# A minibinder for a COQ10 START domain protein

The target is a coenzyme Q-binding protein COQ10 START domain-containing protein from a Gammaproteobacteria bacterium. Its site spans a helix, several strands and nearby loops, against which a 76-residue minibinder lays two helices.

Target sequence: MLIKKEAIVLKDRKTVFNIVNRVDLYKNFVPYCVESKIIFEEHNEMEAKLNFNLKGLTTSFTTRNTIKENEFIDMKLVDGPFKKLDGRWEFKEVDNKTIIFLTVNYEAENKIVEYTVTKSLEKITNYLVSAFVSESMK

Starting binder: NEIQQLIAFIQFLKFMLEIIKPFVEQYEAIIAAGLASNVRVKDGDEEKTVEEEIEDLERIIYNLETLIDYYEAQLQ

Structure prediction before any mutation:
Amino acid sequence: MLIKKEAIVLKDRKTVFNIVNRVDLYKNFVPYCVESKIIFEEHNEMEAKLNFNLKGLTTSFTTRNTIKENEFIDMKLVDGPFKKLDGRWEFKEVDNKTIIFLTVNYEAENKIVEYTVTKSLEKITNYLVSAFVSESMK
Amino acid sequence: NEIQQLIAFIQFLKFMLEIIKPFVEQYEAIIAAGLASNVRVKDGDEEKTVEEEIEDLERIIYNLETLIDYYEAQLQ
């Protein structure tokens, strides 16, 4: 199942890319994120873990990220609530602005799960993208 | 393993449910303030009224609660 988001940020591409790639800082501005760390980083790859908490309900995501500086961040879920989840951030500079694209793809067990989870994730990814736009504009 | 994956998925469904519930309250407050005609909700390429969004959110909440119950029964 595929979710796509885009937004415009009134900052240069390098600034926006660095905000998104500093996974270790997410706990400072990503809603409900209570822990964010880079487990290891080597060349163009990293493994990162994010923990979220809302009213005692917890969820966590561990991803393996592959980057091309200032262009994209590919993310594969290695541990978390989905059997398969892939994400991709893309960054394109137009004039003096950055267009960010977020693509999320996951596997659902059936159509009922697919519909419900997709609708819920669209809300969550809106918050995530908004948090990055806001952080980038500071 | 599969059991740990299912437990993690159930927790994520519950997490999503708690994120979504307050939206209904927020939109209901907009209606109560008499501002519903000034607000349109974007859903992909579509535009919805506040009332239509509440109906969709309530359906999603019902479905999330049903899925949580279903998957929790699988752990028994």
């Amino acid at each position: 199942m595929l979710i796509k988001k885009e937004a415009i940020v009134l900052k240069d591409r390098k600034t926006v890319f660095n905000i998104v790639n500093r996974v270790d800082l997410y706990k400072n501005f990503v809603p409900y994120c209570v822990e964010s760390k880079i487990i290891f980083e080597e060349h163009n790859e990293m493994e990162a873990k994010l923990n979220f908490n809302l009213k005692g309900l917890t969820t966590s995501f561990t991803t393996r990220n592959t980057i091309k500086e200032n262009e994209f961040i590919d993310m594969k879920l290695v541990d978390g609530p989905f059997k398969k989840l892939d994400g991709r951030w893309e960054f394109k500079e137009v004039d003096n602005k950055t267009i960010i694209f977020l693509t999320v793809n996951y596997e659902a067990e059936n159509k009922i799960v697919e519909y419900t989870v997709t609708k819920s994730l669209e809300k969550i990814t809106n918050y995530l993208v908004s948090a990055f736009v806001s952080e980038s504009m500071k | 393993n599969e059991i740990q994956q299912l437990i993690a998925f159930i927790q994520f469904l519950k997490f999503m449910l708690e994120i979504i519930k307050p939206f209904v309250e927020q939109y209901e407050a907009i209606i109560a303030a008499g501002l519903a005609s000034n607000v349109r909700v974007k859903d992909g390429d579509e535009e919805k009224t506040v009332e239509e969004e509440i109906e969709d959110l309530e359906r999603i909440i019902y479905n999330l609660e049903t899925l949580i119950d279903y998957y929790e029964a699988q752990l028994q």

All structures and binding outcomes here are computed estimates, and none has been measured. Each variant is built on the baseline, the best design so far, and compared with it. Every swap is in the binder.

## The first helix against the target's strands

The binder's F15, in its first helix, rests against target Y32, F52, N53, L54, L57 and T59. Does F to L at position 15 strengthen or weaken the complex?

Prediction: It strengthens it, and L15 enters the baseline. Leucine keeps only target L54, L57 and T59, while binder I20 gains contact with target I124. The smaller side chain may let the helix settle more comfortably.

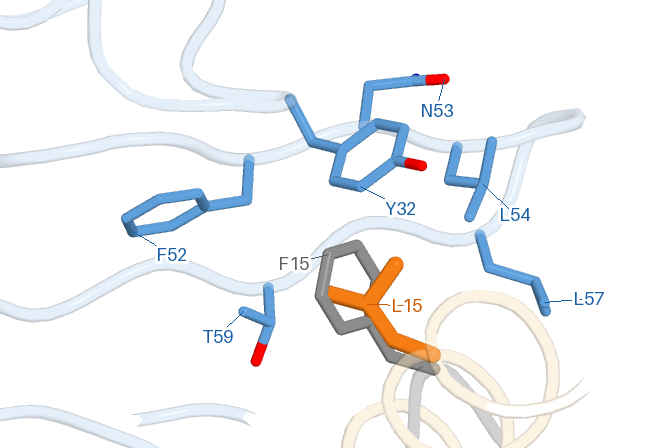
F to L at position 15 beside target F52, L54, L57 and T59, with the old side chain gray, the new one orange and target residues blue. In every panel, a dashed line is a polar contact in that particular model; a bond that most other predictions lack is treated as absent in the text.

Binder A8 grazes target P81, and L15 meets target L54, L57 and T59. Would A to S at position 8 with L to A at position 15 improve on the baseline?

Prediction: No, it is a large step backward. Serine still only grazes P81, and alanine hardly reaches leucine's partners. Lost nonpolar packing at 15 is the likely cause, though neither swap is tried alone.

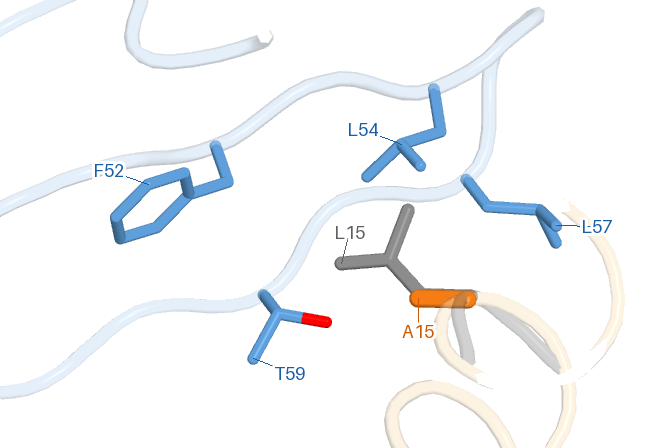
L to A at position 15, with target L54, L57 and T59.

In the first helix, F9 touches target V113, and F12 lies against target T59, F61, P81 and F82. Are F to H at position 9 and F to D at position 12 a gain, a loss or a wash?

Prediction: A wash, so the baseline stays. H9 meets target F82, while D12 hydrogen-bonds to T59 and keeps P81 and F82. Binder Q11 also bonds to target T58, so polar contacts may offset the lost aromatic packing.

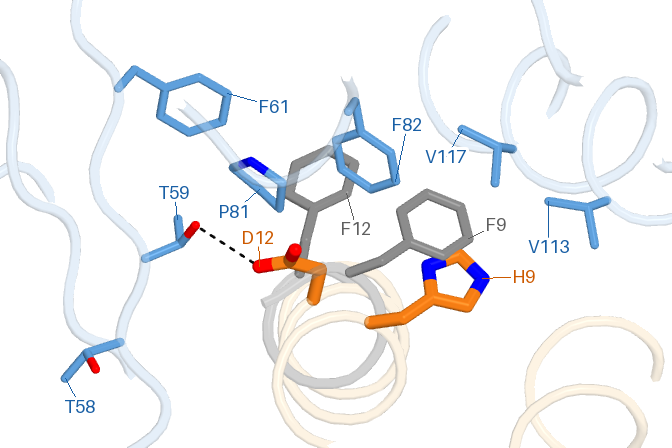
F to H at position 9 and F to D at position 12, with target T59, P81, F82 and V113.

Binder E2 has no steady partner, while L15 sits on target L54, L57 and T59. With E to D at position 2 and L to F at position 15, would binding suffer?

Prediction: Yes, it would. D2 finds no partner either. Phenylalanine recovers its wider contacts, but binder I20 loses target I124. This mirrors the first variant and suggests that fit at 15 matters more than reach.

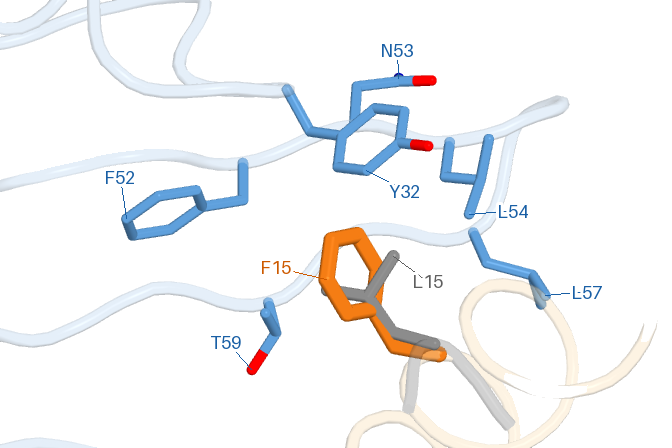
L to F at position 15, with target Y32, F52, L54 and L57.

## The charged edges of the site

Binder E53, in the second helix, forms a salt bridge with target K123, and E2 has no lasting contact. Does E to D at position 2 with E to W at position 53 reduce binding?

Prediction: Yes, it reduces it. Neither new residue holds on to the target. Losing the charge pair may contribute, as may tryptophan's bulk, but the swap at 2 cannot be ruled out.

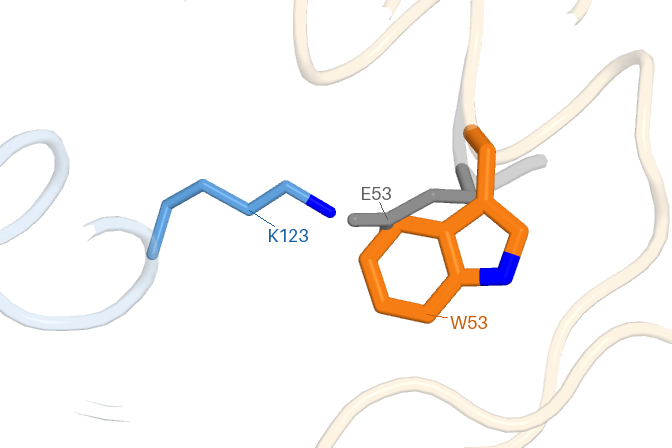
E to W at position 53, with target K123.

Binder E18, in the first helix, lies along target L54 and L57 and pairs with target K55. Does E to D at position 18 strengthen or weaken the complex?

Prediction: It weakens it. Aspartate retains only L54, and binder L15 loses target L57 and T59. The charge is unchanged, so the side chain is probably too short to reach the lysine and cover both leucines.

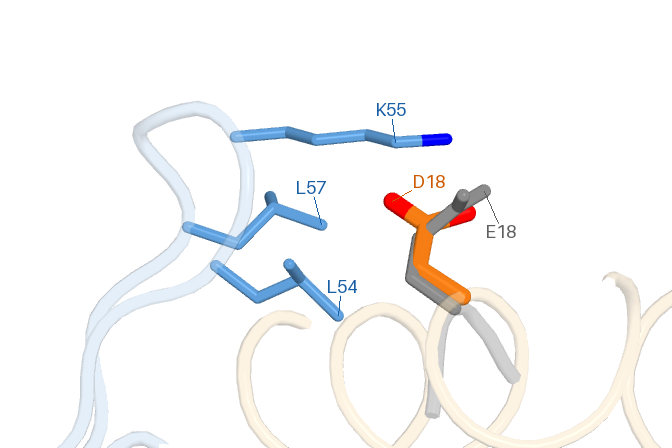
E to D at position 18, with target L54, K55 and L57.

Binder A8 brushes target P81, while Y71, in the second helix, hydrogen-bonds to target E109 and touches V113. Would A to R at position 8 with Y to K at position 71 improve on the baseline?

Prediction: Yes, and both swaps carry forward. R8 forms a salt bridge with target D79 and rests on G80, while K71 pairs with E109. Long, positive side chains seem to suit these acidic loops, though the credit cannot be divided.

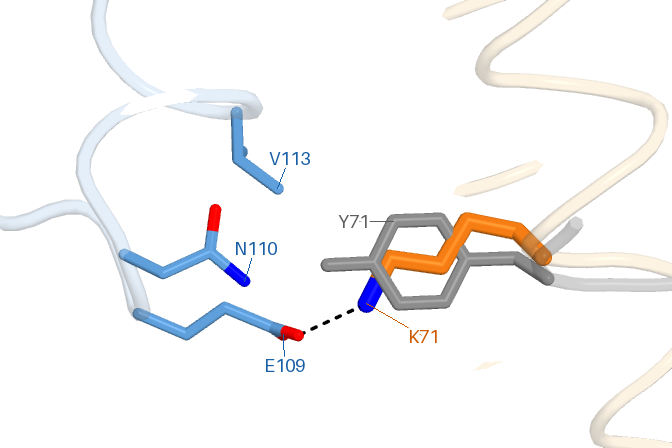
Y to K at position 71, with target E109 and V113.

Binder R8 engages target D79 and G80, and E18 engages target L54, K55 and L57. Are R to K at position 8 and E to V at position 18 a gain, a loss or a wash?

Prediction: A loss. K8 keeps the D79 bridge but shifts from G80 to P81. V18 keeps both leucines but cannot pair with K55. That bridge also disappears with aspartate, making it a plausible cause, although lysine may share the blame.

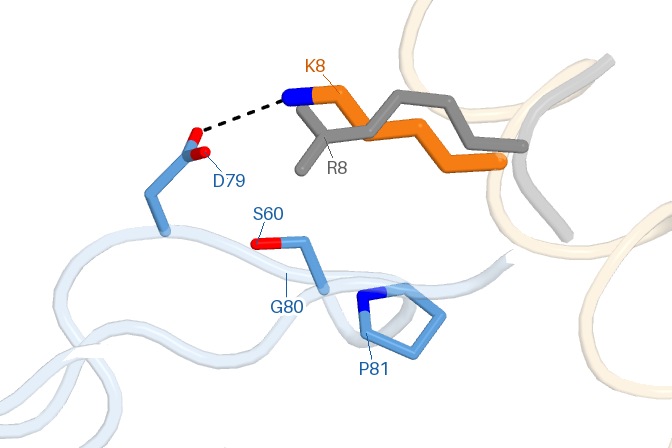
R to K at position 8, with target D79, G80 and P81.

Binder P22, in the first helix, has no steady partner, while I60, in the second, leans on target K119, S120 and K123. With P to D at position 22 and I to E at position 60, would binding suffer?

Prediction: No, it would improve, and both swaps join the baseline. D22 hydrogen-bonds to target Y32. E60 bonds to the side chain and backbone of S120 and forms a salt bridge with K123. An acid plausibly suits this lysine-rich surface, and removing proline may steady the helix.

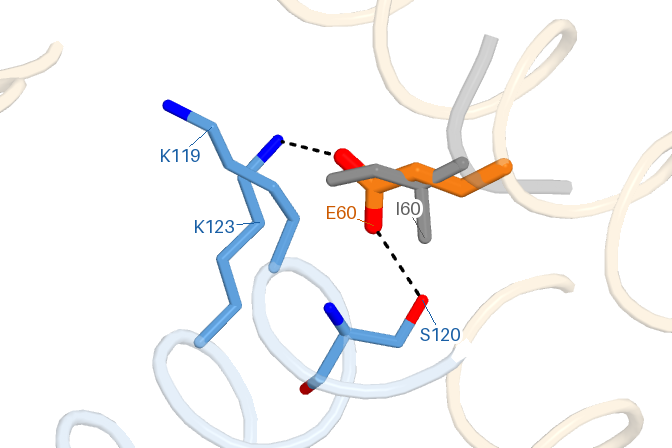
I to E at position 60, with target K119, S120 and K123.

## Nonpolar contacts along both helices

Binder F12 covers target T59, F61, P81 and F82, while L67, in the second helix, meets target V113 and T116. Does F to L at position 12 with L to Q at position 67 reduce binding?

Prediction: No, binding holds, and the baseline is unchanged. L12 keeps P81 and F82, and Q67 keeps T116. The contacts given up appear to be dispensable.

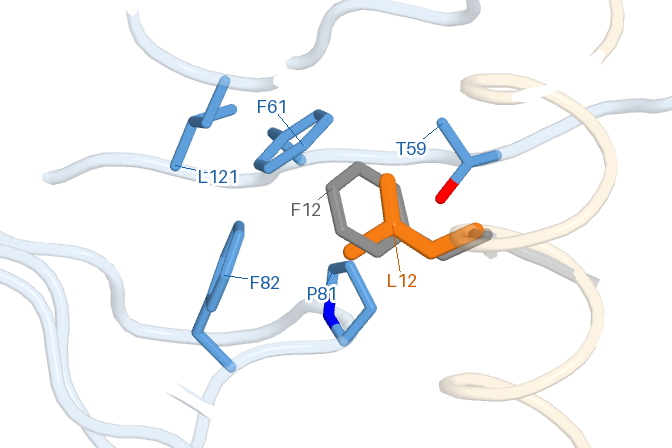
F to L at position 12, with target T59, F61, P81 and F82.

Binder L15 now touches target F52, L54 and L57, while F23, in the same helix, lies against target K123, I124 and Y127. Do L to M at position 15 and F to L at position 23 strengthen or weaken the complex?

Prediction: They weaken it. M15 spreads to target N53, T58 and T59 as well, but L23 makes no steady contact. Losing the ring at 23 may be the cost, or methionine may fit poorly despite its reach.

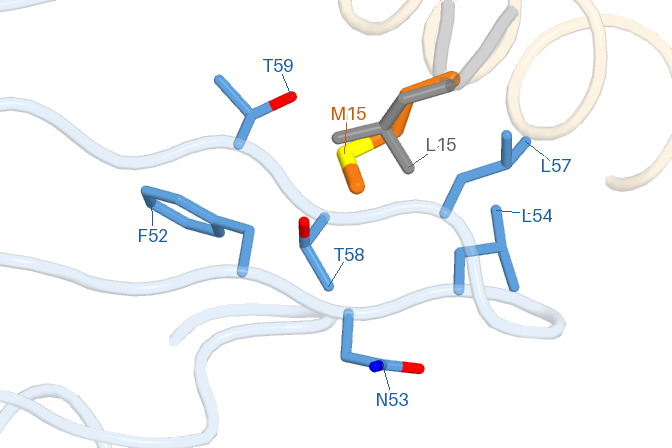
L to M at position 15, with target F52, L54, L57 and T59.

Binder F12 sits on target T59, F61, P81 and F82, and N63, in the second helix, skims target T116. Would F to L at position 12 with N to E at position 63 improve on the baseline?

Prediction: No, the two are roughly equal, and neither swap is kept. Leucine again holds P81 and F82, which may be enough here. E63 only brushes target Y115, T116 and K119.

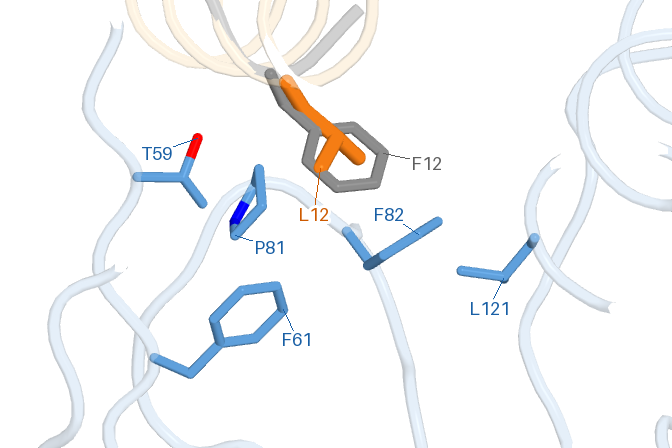
F to L at position 12, with target F61, P81 and F82.

Binder E53 pairs with target K123, and L67 touches target V113 and T116. Are E to F at position 53 and L to T at position 67 a gain, a loss or a wash?

Prediction: A wash, leaving the baseline in place. F53 lies against K123, and T67 keeps V113. Binder D43 picks up a salt bridge with K123, which may compensate for the one removed.

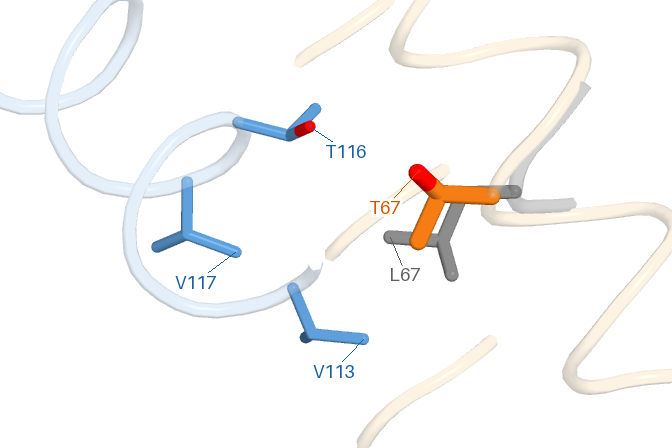
L to T at position 67, with target V113 and T116.

## Polar contacts and their neighbors

Binder E60 touches target K119, hydrogen-bonds to S120 and pairs with K123. With E to D at position 60, would binding suffer?

Prediction: No, it would hold steady, and E60 stays. Aspartate gives up the S120 bonds but forms salt bridges with both lysines. Negative charge may matter more here than exact length.

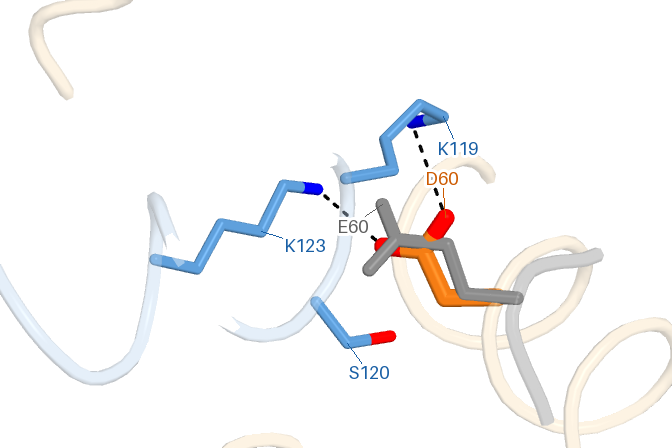
E to D at position 60, with target K119, S120 and K123.

Binder D22 hydrogen-bonds to target Y32, and N63 grazes target T116. Does D to V at position 22 with N to Q at position 63 reduce binding?

Prediction: No, binding holds, and the baseline stands. V22 only skims target Y32 and L54, while Q63 remains marginal. The hydrogen bond to Y32 therefore seems optional.

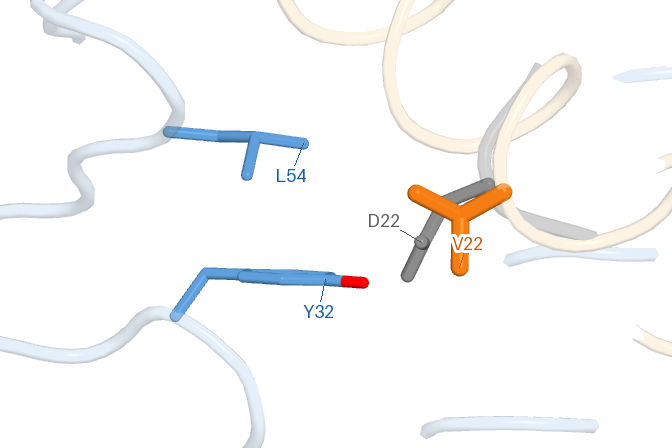
D to V at position 22, with target Y32 and L54.

Binder F12 contacts target T59, F61, P81 and F82, and E53 pairs with target K123. Do F to H at position 12 and E to H at position 53 strengthen or weaken the complex?

Prediction: They weaken it greatly. H12 keeps all four partners and adds a hydrogen bond to T59, while H53 hardly reaches K123. A partly buried polar ring and the lost salt bridge could both hurt. Other swaps at both positions are tolerated, however, and the contacts do not explain so large a drop.

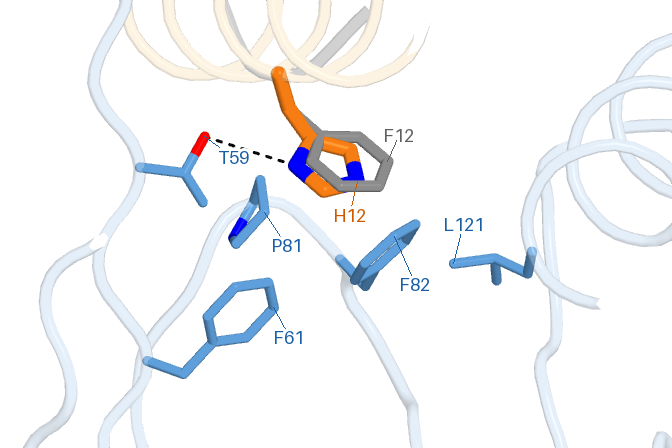
F to H at position 12, with target T59, F61, P81 and F82.

The binder's own L57, in the second helix, rests on target K123, and N63 brushes target T116. Would L to Y at position 57 with N to Q at position 63 improve on the baseline?

Prediction: No, it is a step backward. Both keep their partners, but binder E60 loses its bond to the backbone of target S120. That bond also vanishes in harmless variants, so the contacts settle little. Since Q63 is tolerated in another pairing, tyrosine's bulk is the likelier problem.

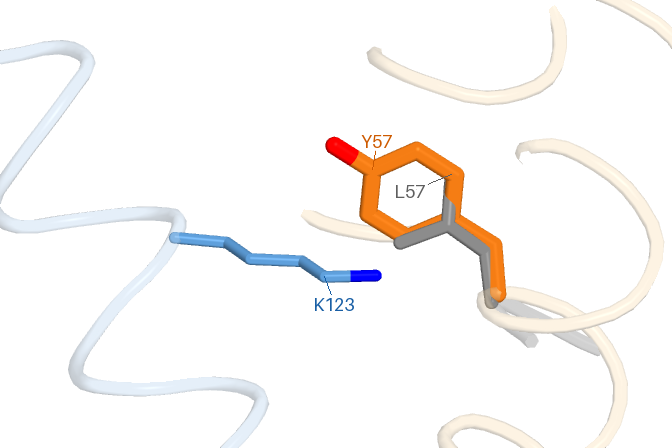
L to Y at position 57, with target K123.

Binder R8 pairs with target D79 and bonds to the backbone of G80, while binder L57 meets target K123. Are R to Q at position 8 and L to A at position 57 a gain, a loss or a wash?

Prediction: A loss. Q8 only grazes target G80 and P81, and A57 scarcely reaches K123. A salt bridge and nonpolar packing disappear together, so either could be responsible.

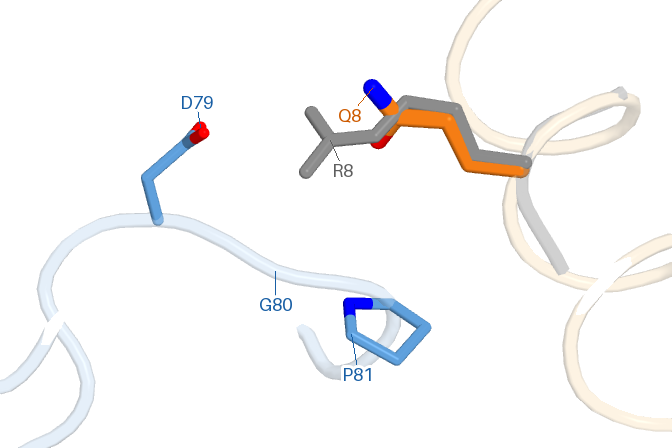
R to Q at position 8, with target D79, G80 and P81.

Binder L67 lies against target V113 and T116. With L to Q at position 67 alone, would binding suffer?

Prediction: No, it would hold steady, and L67 stays. Glutamine keeps T116 but releases V113, and binder E60 loses its bridge to target K123. Position 67 appears to accept polar side chains at little cost.

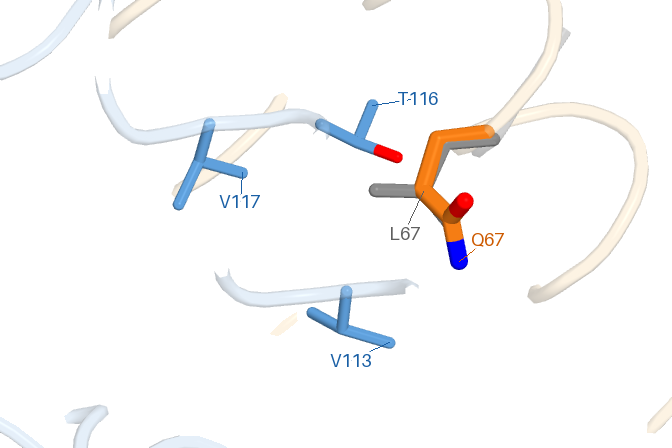
L to Q at position 67, with target V113 and T116.

## The whole interface

The best design carries five swaps: A to R at position 8, F to L at 15, P to D at 22, I to E at 60 and Y to K at 71. It is predicted to bind far better than the start, with a confidently modelled interface.

Final binder: NEIQQLIRFIQFLKLMLEIIKDFVEQYEAIIAAGLASNVRVKDGDEEKTVEEEIEDLEREIYNLETLIDYKEAQLQ

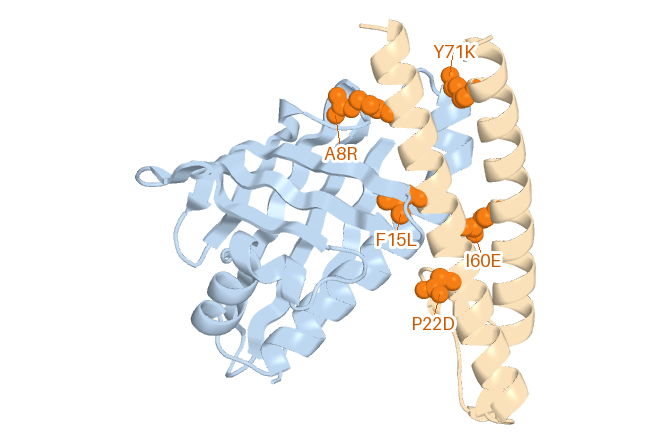
The final complex, with the target pale blue, the binder pale orange and side chains that differ from the start as orange spheres.

The predictions favor a nonpolar core with matched charges around it. In the binder's first helix, they favor leucine at 15 against target F52, L54 and L57, and phenylalanine or leucine at 12 against P81 and F82. Binder M16, I19, I20 and F23 cover the target helix around I124, though only position 23 is varied.

At the edges, they favor arginine at 8 for target D79, lysine at 71 for E109, glutamate at 18 for K55, and either acid at 60 for K119 and K123. Leucine at 57 and glutamate at 53 are worth keeping beside K123, while positions 22, 63 and 67 are more forgiving.

The modelled results argue against phenylalanine at 15 and aspartate at 18. From paired swaps, they also cast doubt on alanine at 15, leucine at 23, valine at 18, histidine at 12 or 53, tryptophan at 53, and tyrosine or alanine at 57. Throughout, they favor a side chain that suits its patch of the target over one that merely touches more of it.